Designing a nanobody against an ASCH domain-containing protein

The target is an ASCH domain-containing protein from a Poribacteria bacterium, possibly just one domain of it.

Target sequence: MKYHIAILAPGWSELILDGSKTIESRFTKVRCAPFGKVHEGDIVYLKESGGLVKGMFTVAKVETFENLTDAQICDLFYKEYREQIFSDVSASMQRPPEKWLTAKHATLVHIADPIAFEKPFPYQQKGRSAWLVLDTPLHEGHNA

Starting nanobody, numbered sequentially along its chain: EVQLVESGGGLVQAGGSLRLSCVASGIAVSTSSLAWYRQPPGNERDWVATIGPRQITYADSVKGRFTVSRDNAKNTLYLQMNSLEPEDTATYYCWDMLNPIWGQGTLVTVSS

Modelled complex:
């Protein structure tokens, strides 16, 4: 079992923690974490960029895509996972995000049992990655 | 301090059933986010199921065969395992998502 930190733009962690966003997605041009690094049963911490670690979830399922085509990206957005990924924000979206349109790889992380921490805590990130893989839990000793 | 003690493991023939118990102290099973994990001999730990405040989620490999339940009066989490297969052979652990400390586990051996 591995532990991960998903770094999110402000506001997205709230949608995960309230249960309305049920898939965390990563679309990239190259193979990088979480692609090939996240598995069923792993734990993912939610950190907002410039913010605190606010909660966590269990990985229920992982779907990976390589060599994405425009047709596949459109199917993922218009037909399959729009609401699970974007929640109620999807109602204002008319097209896939620009990041999706230039991606070659995707990882869809299905979310089980999101938990909001009563005491969010800091994490000093070394580097610029939006997804970190860890060998040990962060929240041990942060319980209340 | 939080403690979780697994029990109920043993030897069972393929197709058989077994119920595992996880007795908790220091937390209330009724309100906790708990999970079952298993470690096959010589392999990494695998996720089995999570029981949270809103729903129970199962790994695809056990869905329809395994059932998680709570007994709040006994502060105990159960794993009912049916239609057991040799690939279910593992040490089984209950686990508290907020207090991620592993106990001894309980060994389940499924013979063919």
């Amino acid at each position: 079992m591995k532990y991960h930190i998903a770094i999110l733009a402000p506001g997205w962690s709230e949608l995960i923690l309230d249960g309305s966003k049920t898939i965390e997605s990563r679309f990239t041009k190259v193979r990088c974490a979480p692609f090939g690094k996240v598995h069923e049963g792993d734990i993912v911490y939610l950190k907002e960029s410039g913010g605190l670690v606010k909660g966590m979830f269990t990985v229920a399922k992982v779907e990976t895509f390589e060599n994405l085509t425009d047709a596949q990206i459109c199917d993922l957005f218009y037909k399959e996972y729009r609401e699970q990924i974007f929640s109620d924000v999807s109602a204002s979206m008319q097209r896939p995000p620009e990041k999706w349109l230039t991606a070659k790889h995707a990882t869809l992380v299905h979310i089980a049992d999101p938990i909001a921490f009563e005491k969010p805590f800091p994490y000093q990130q070394k580097g610029r990655s939006a997804w970190l893989v860890l060998d040990t839990p962060l929240h041990e000793g942060h319980n209340a | 301090e939080v403690q979780l003690v697994e029990s109920g493991g043993g030897l069972v023939q393929a197709g058989g059933s077994l119920r595992l118990s996880c007795v908790a102290s220091g937390i209330a099973v009724s309100t906790s986010s708990l999970a079952w994990y298993r470690q096959p001999p010589g392999n990494e730990r695998d996720w089995v199921a999570t029981i949270g405040p809103r729903q129970i989620t199962y790994a695809d490999s056990v869905k329809g065969r395994f059932t998680v339940s709570r007994d709040n009066a006994k502060n105990t989490l159960y794993l009912q395992m049916n239609s057991l297969e040799p690939e279910d052979t593992a040490t089984y652990y209950c686990w508290d998502m907020l207090n991620p400390i592993w106990g001894q586990g309980t060994l389940v051996t499924v013979s063919s």

All structures and binding changes here are computer predictions, not measurements.

In the nanobody's CDR3, L98 rests against the target's F117. What does L98→F do to binding? It weakens predicted binding, and the variant has no reliable pose. Two aromatic rings can pair well, but there may be too little room here for a second one. The starting sequence remains the working design.

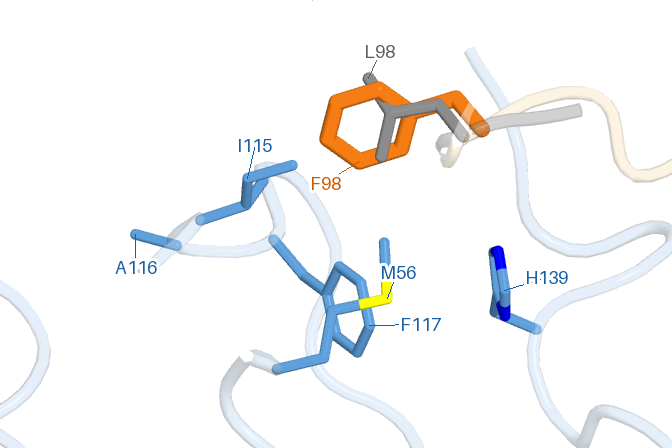
L98→F overlaid on the earlier pose near target M56, I115, F117 and H139, with the old side chain gray, the new one orange and target residues blue. Here and below, any dashes link polar atoms that lie close in one sampled model; the text follows the consensus of the predictions, so the two can differ.

Next door, the binder's M97 lies against target M56 and I115, and its backbone hydrogen-bonds to H139. Is the effect of M97→Q on affinity positive, negative, or null? Null, by prediction. Glutamine keeps all these contacts, and binder L98 now also touches target M56. A polar side chain of similar length can apparently stand in for methionine, but the working design stays as it is.

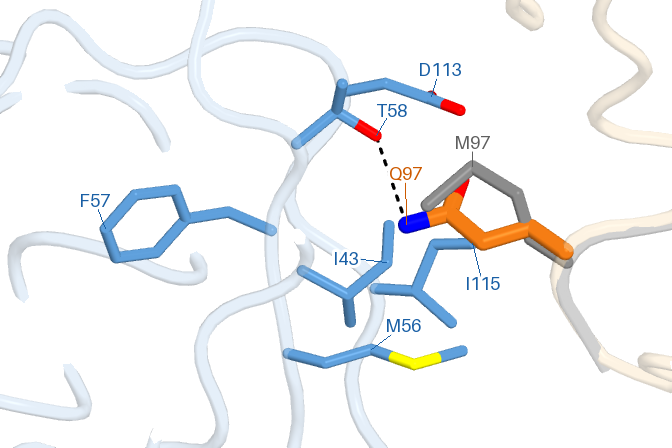
M97→Q beside target I43, M56, D113 and I115.

S33, in CDR1, hydrogen-bonds to the target's D113 and touches I115. Is binding better after S33→Y, or not? It is predicted to be worse, with no dependable pose. Tyrosine also has a hydroxyl, but carries it beyond a large ring, probably too far out to do serine's job. Serine stays.

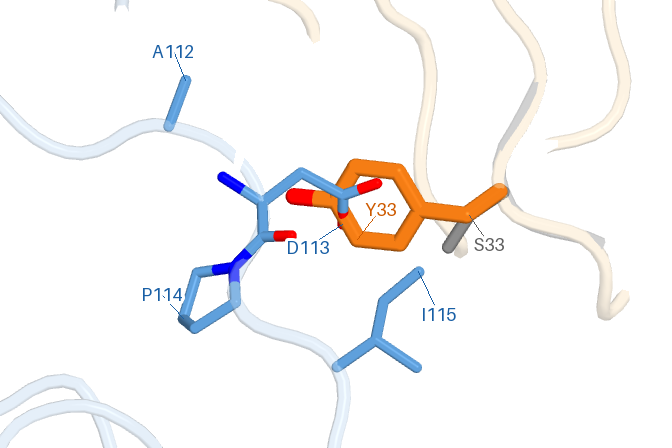
S33→Y overlaid on the earlier pose, near target D113 and I115.

Return to binder L98 and its contact with target F117. What does L98→Y do? It weakens modelled binding, and the complex cannot be placed with confidence. As with phenylalanine, a rigid ring seems a poor substitute for branched leucine, which is kept.

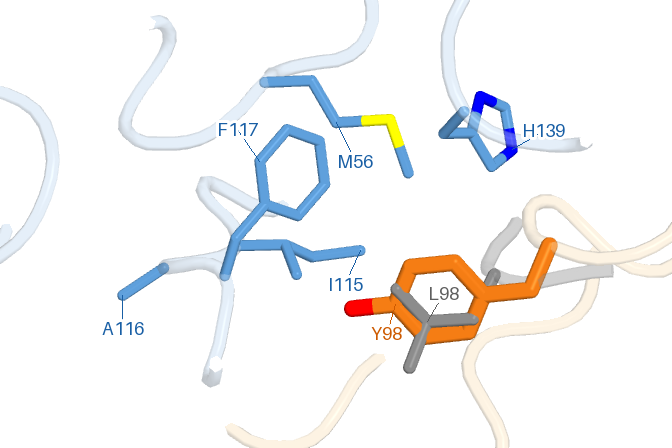
L98→Y with target M56, I115, F117 and H139.

P53, in CDR2, only grazes the target's D113. Is the effect of P53→Y positive, negative, or null? Negative for predicted affinity, and no convincing pose emerges. So faint a contact explains little, though proline may be holding the loop in shape. The replacement is dropped.

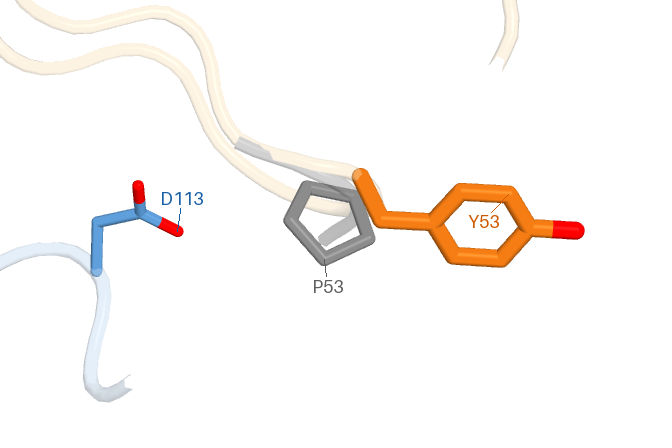
P53→Y overlaid on the earlier pose, near target D113.

Further along CDR2, A59 sits at the edge of contact with the target's E40. Is binding better after A59→N, or not? The prediction is worse, and the pose is uncertain. Asparagine brings no charge to complement the glutamate, but why it should fall below alanine is unclear. It is not kept.

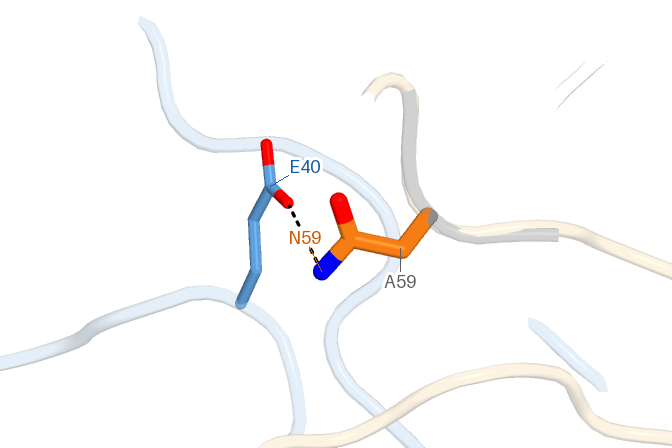
A59→N next to target E40.

The binder's T57, also in CDR2, nestles against target A112. What does T57→R do to binding? It weakens it in the model, which finds no trustworthy arrangement. A long, charged arginine may crowd this small contact, or be repelled by the target's nearby K61. Threonine remains.

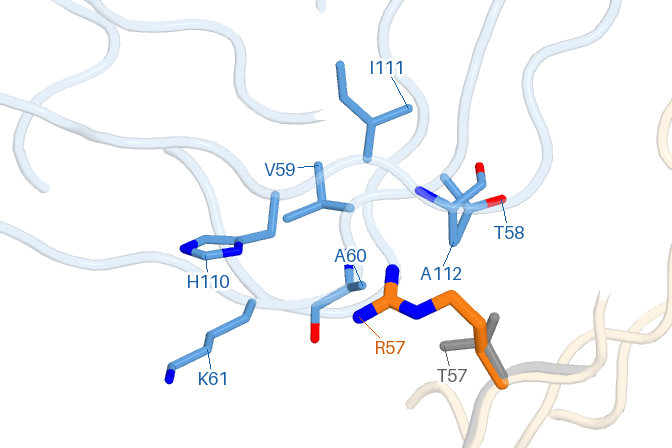
T57→R overlaid on the earlier pose, near target A60, K61 and A112.

Consider binder A59 again, just brushing target E40, an acid that also lies close to the binder's own acidic D60. Is the effect of A59→K positive, negative, or null? Positive: predicted affinity rises. The lysine forms a salt bridge with E40, and the close approach of D60 to E40 disappears. Unlike alanine or asparagine, lysine has both the reach and the charge to pair with this glutamate, which likely explains the gain. This variant becomes the working design.

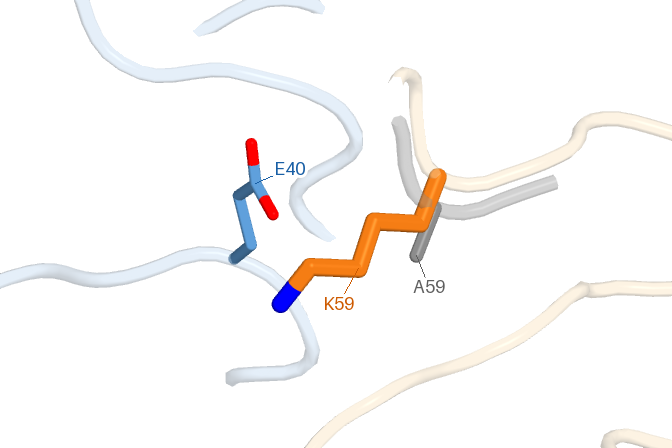
A59→K next to target E40.

In that design, binder M97 touches target I43, M56 and I115, with its backbone bonded to H139. Is binding better after M97→T, or not? Better, yes, as computed. Threonine keeps only I115 and the backbone bond. Around it, binder D60 gains a salt bridge to target K61, binder L98 shifts from target F117 to I115, and binder S33 loses touch with I115. The benefit may come from this resettling, since the local contacts alone don't account for it. T97 is carried forward.

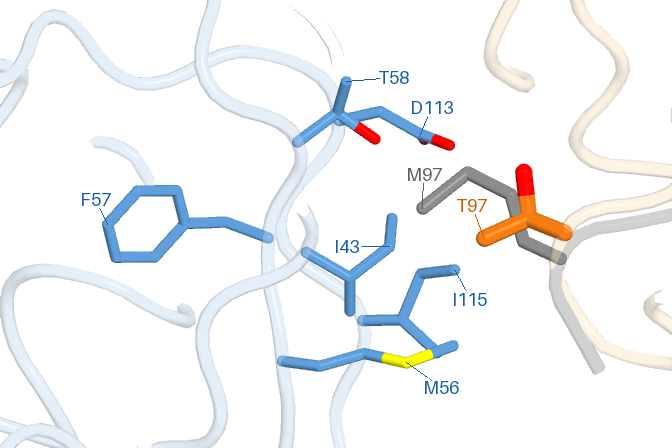
M97→T among target I43, M56, D113 and I115.

P100, in CDR3, lies against the target's P137 and H139. What does P100→T do to binding? It strengthens predicted binding. Threonine holds both contacts, and the backbone of binder L98 gains a hydrogen bond to target H139. Removing proline's constraint plausibly lets the loop settle into position for that bond. T100 joins the working design.

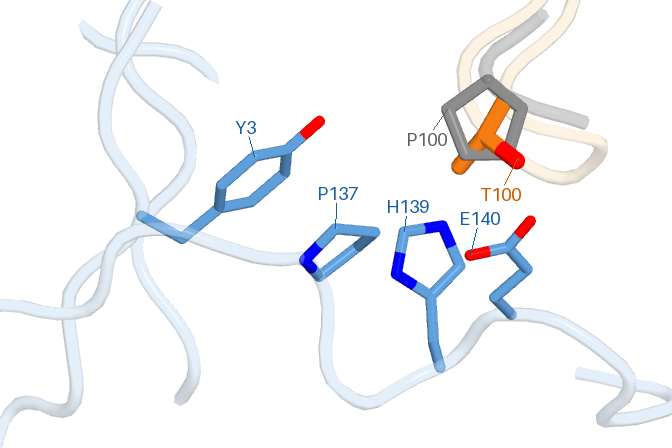
P100→T beside target Y3, P137, H139 and E140.

The binder's K59 is salt-bridged to target E40. Is the effect of K59→A positive, negative, or null? Strongly negative, in the prediction. Alanine scarcely reaches E40, and binder T97 also loses contact with target I115. This reversal supports the idea that the charge pair matters, even after the CDR3 changes. Lysine stays.

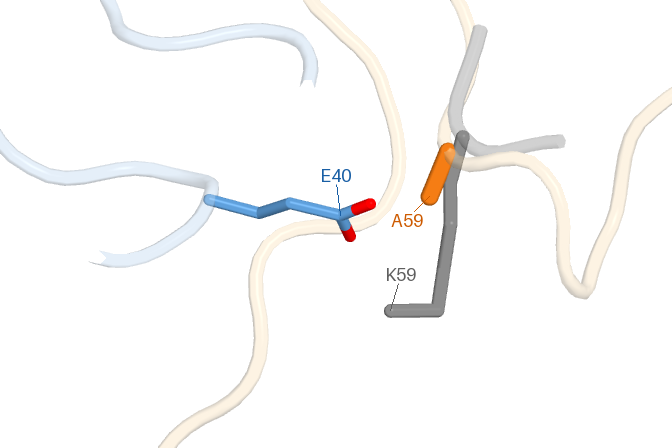
K59→A next to target E40.

Binder S33 still hydrogen-bonds to target D113. Is binding better after S33→G, or not? It is expected to be worse. Glycine has no hydroxyl and makes only marginal contact with D113. Together with the tyrosine result, this suggests that being small is not enough and that the position needs a well-placed hydrogen-bond donor. The working design keeps serine.

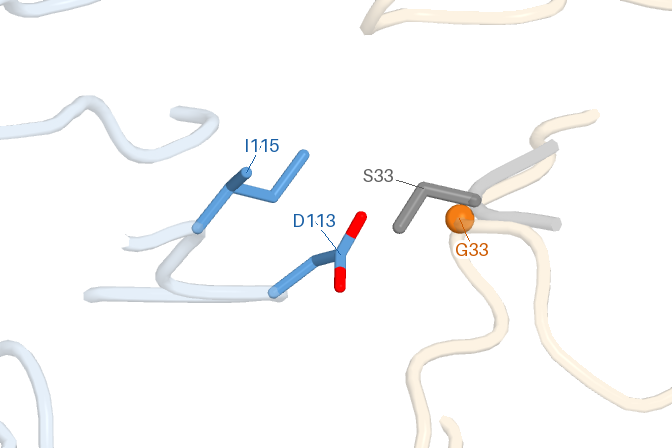
S33→G near target D113 and I115.

In the working design as now modelled, T97 touches target M56 and I115 and retains the backbone bond to H139. What does T97→K do to binding? It strengthens predicted binding. Lysine keeps that bond and stretches along target I43, M56, F57 and I115. It also hydrogen-bonds to T58 and the backbone of D113, and forms a salt bridge with the D113 side chain. Binder W95 gains contact with target I43 too.

The site seems to suit both halves of lysine, a carbon stem for the nonpolar stretch and a charged tip for the acid beyond. Methionine and glutamine have length without that charge, and threonine has neither. K97 enters the working design.

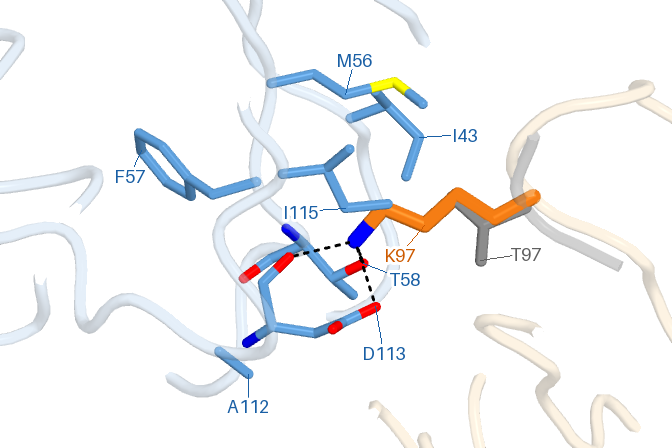
T97→K among target I43, M56, F57, T58, D113 and I115.

G52, in CDR2, makes only glancing contact with the same target D113. Is the effect of G52→R positive, negative, or null? Negative, by a large predicted margin, and no credible pose is found. Opposite charges help only if the side chain fits, and glycine may be providing clearance or a backbone shape that arginine cannot. Glycine is retained.

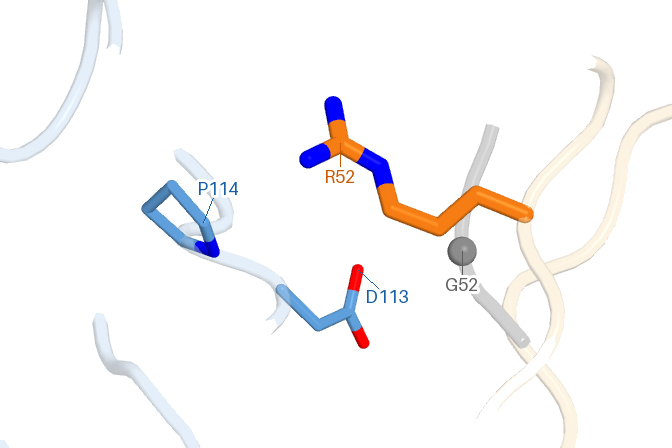
G52→R near target D113 and P114.

Binder K97 runs past target I43, M56, F57 and I115 to bond with T58 and D113, while its backbone holds H139. Is binding better after K97→G, or not? It is predicted to be far worse. Only the backbone bond to H139 survives. Every other residue tried here at least touches I115, so the backbone alone appears insufficient. K97 stays.

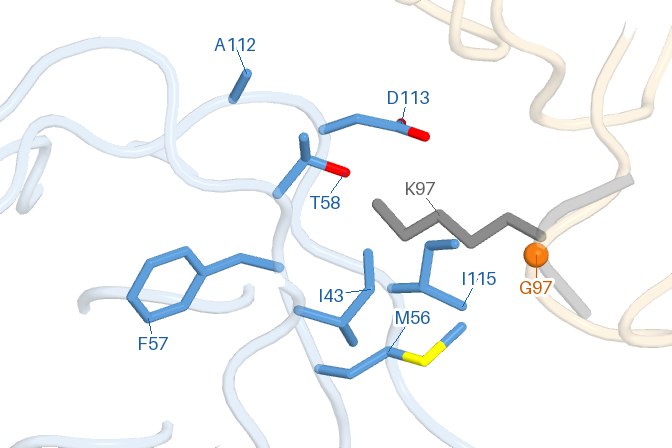
K97→G among target I43, M56, F57, T58, D113 and I115.

The binder's L98 now contacts target F117 and bonds through its backbone to H139. What does L98→Y do in this setting? It greatly weakens modelled binding. Tyrosine keeps the backbone bond but leaves F117, instead touching N143 and hydrogen-bonding to the backbone of A144 at the target's C-terminus. Those contacts with a possibly mobile chain end seem poor compensation, and the move fits the earlier suggestion that rings don't sit well beside F117. Leucine remains.

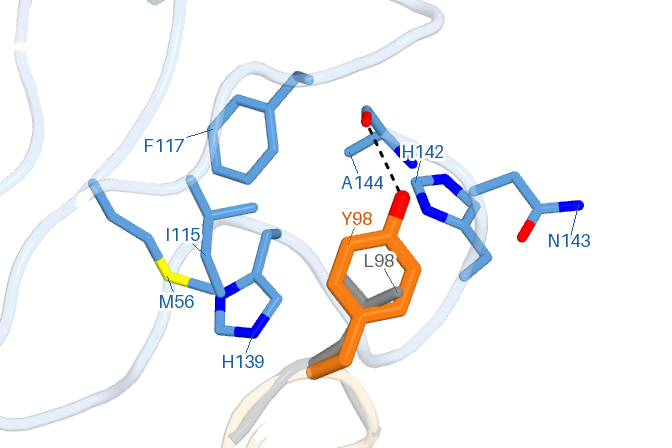
L98→Y with target F117, H139, N143 and A144.

R54, in CDR2, hydrogen-bonds to the backbone of target L17. Is the effect of R54→N positive, negative, or null? Null: computed affinity is about the same. The shorter asparagine makes no lasting contact with the target, so the arginine's bond probably contributes little. The working design is unchanged.

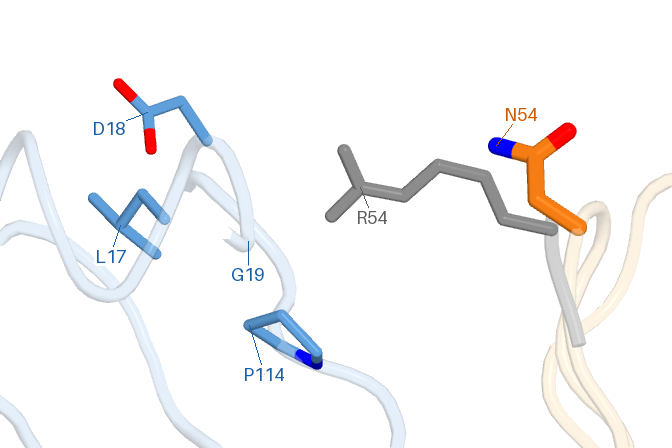
R54→N near target L17, D18 and G19.

Binder S33 hydrogen-bonds to target D113 and lies against I115. Is binding better after S33→K, or not? It is much worse, by prediction. Lysine does form a salt bridge with D113 and keeps I115, but binder L98 loses its backbone bond to target H139 while gaining contact with I115. With binder K97 already paired to D113, a second long, positive side chain may crowd the site and displace CDR3. Serine, preferred to tyrosine, glycine and lysine alike, stays.

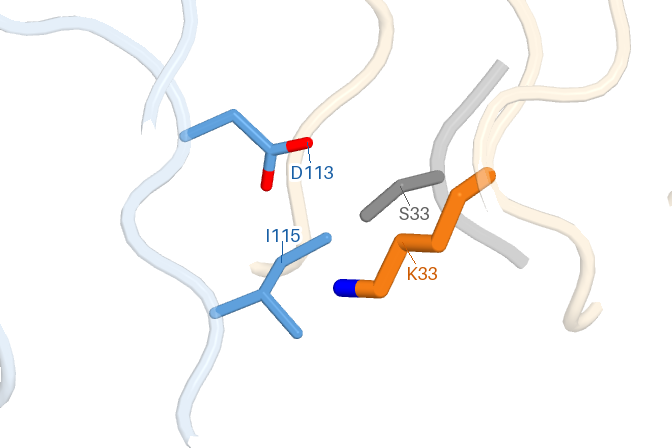
S33→K near target D113 and I115.

The best design overall therefore differs from the start by A59→K, M97→K (by way of threonine) and P100→T. It is predicted to bind far better than the starting nanobody, and its interface is modelled with confidence.

Final sequence: EVQLVESGGGLVQAGGSLRLSCVASGIAVSTSSLAWYRQPPGNERDWVATIGPRQITYKDSVKGRFTVSRDNAKNTLYLQMNSLEPEDTATYYCWDKLNTIWGQGTLVTVSS

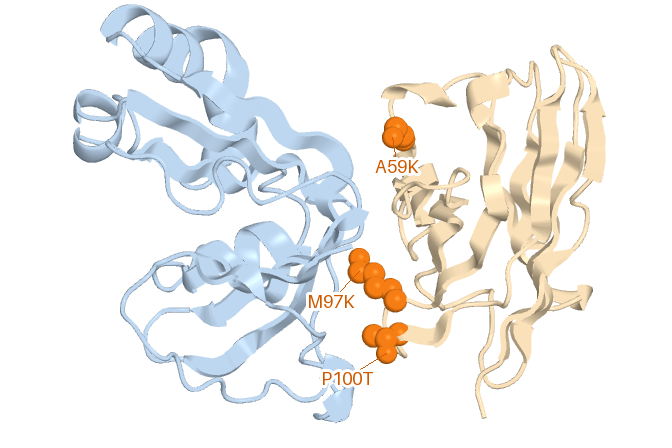
The final complex, with the target pale blue, the binder pale orange and the side chains that differ from the start as orange spheres.

So what does this target want from a binder? The predictions favor a lysine for each of two acidic sites: binder position 59 for target E40, and position 97 for D113, reached across I43, M56, F57 and I115. They favor a small hydrogen-bonding serine at 33, leucine at 98 against target F117, and threonine over proline at 100, with the backbone of both 97 and 98 bonded to target H139.

The model also places binder Y37, W47, W95 and W102 over the target surface that includes M1, G41, I43, T58 and A60, and pairs binder D60 with target K61, though none of these binder residues was varied. Position 54 appears more forgiving.

The predictions argue against rings at 98, bulky replacements at 33, 52, 53 and 57, and stripping back the side chains at 33, 59 or 97. They also warn against adding positive charge merely because an acid is close: around target D113, it is favored at binder position 97 but not at 33 or 52.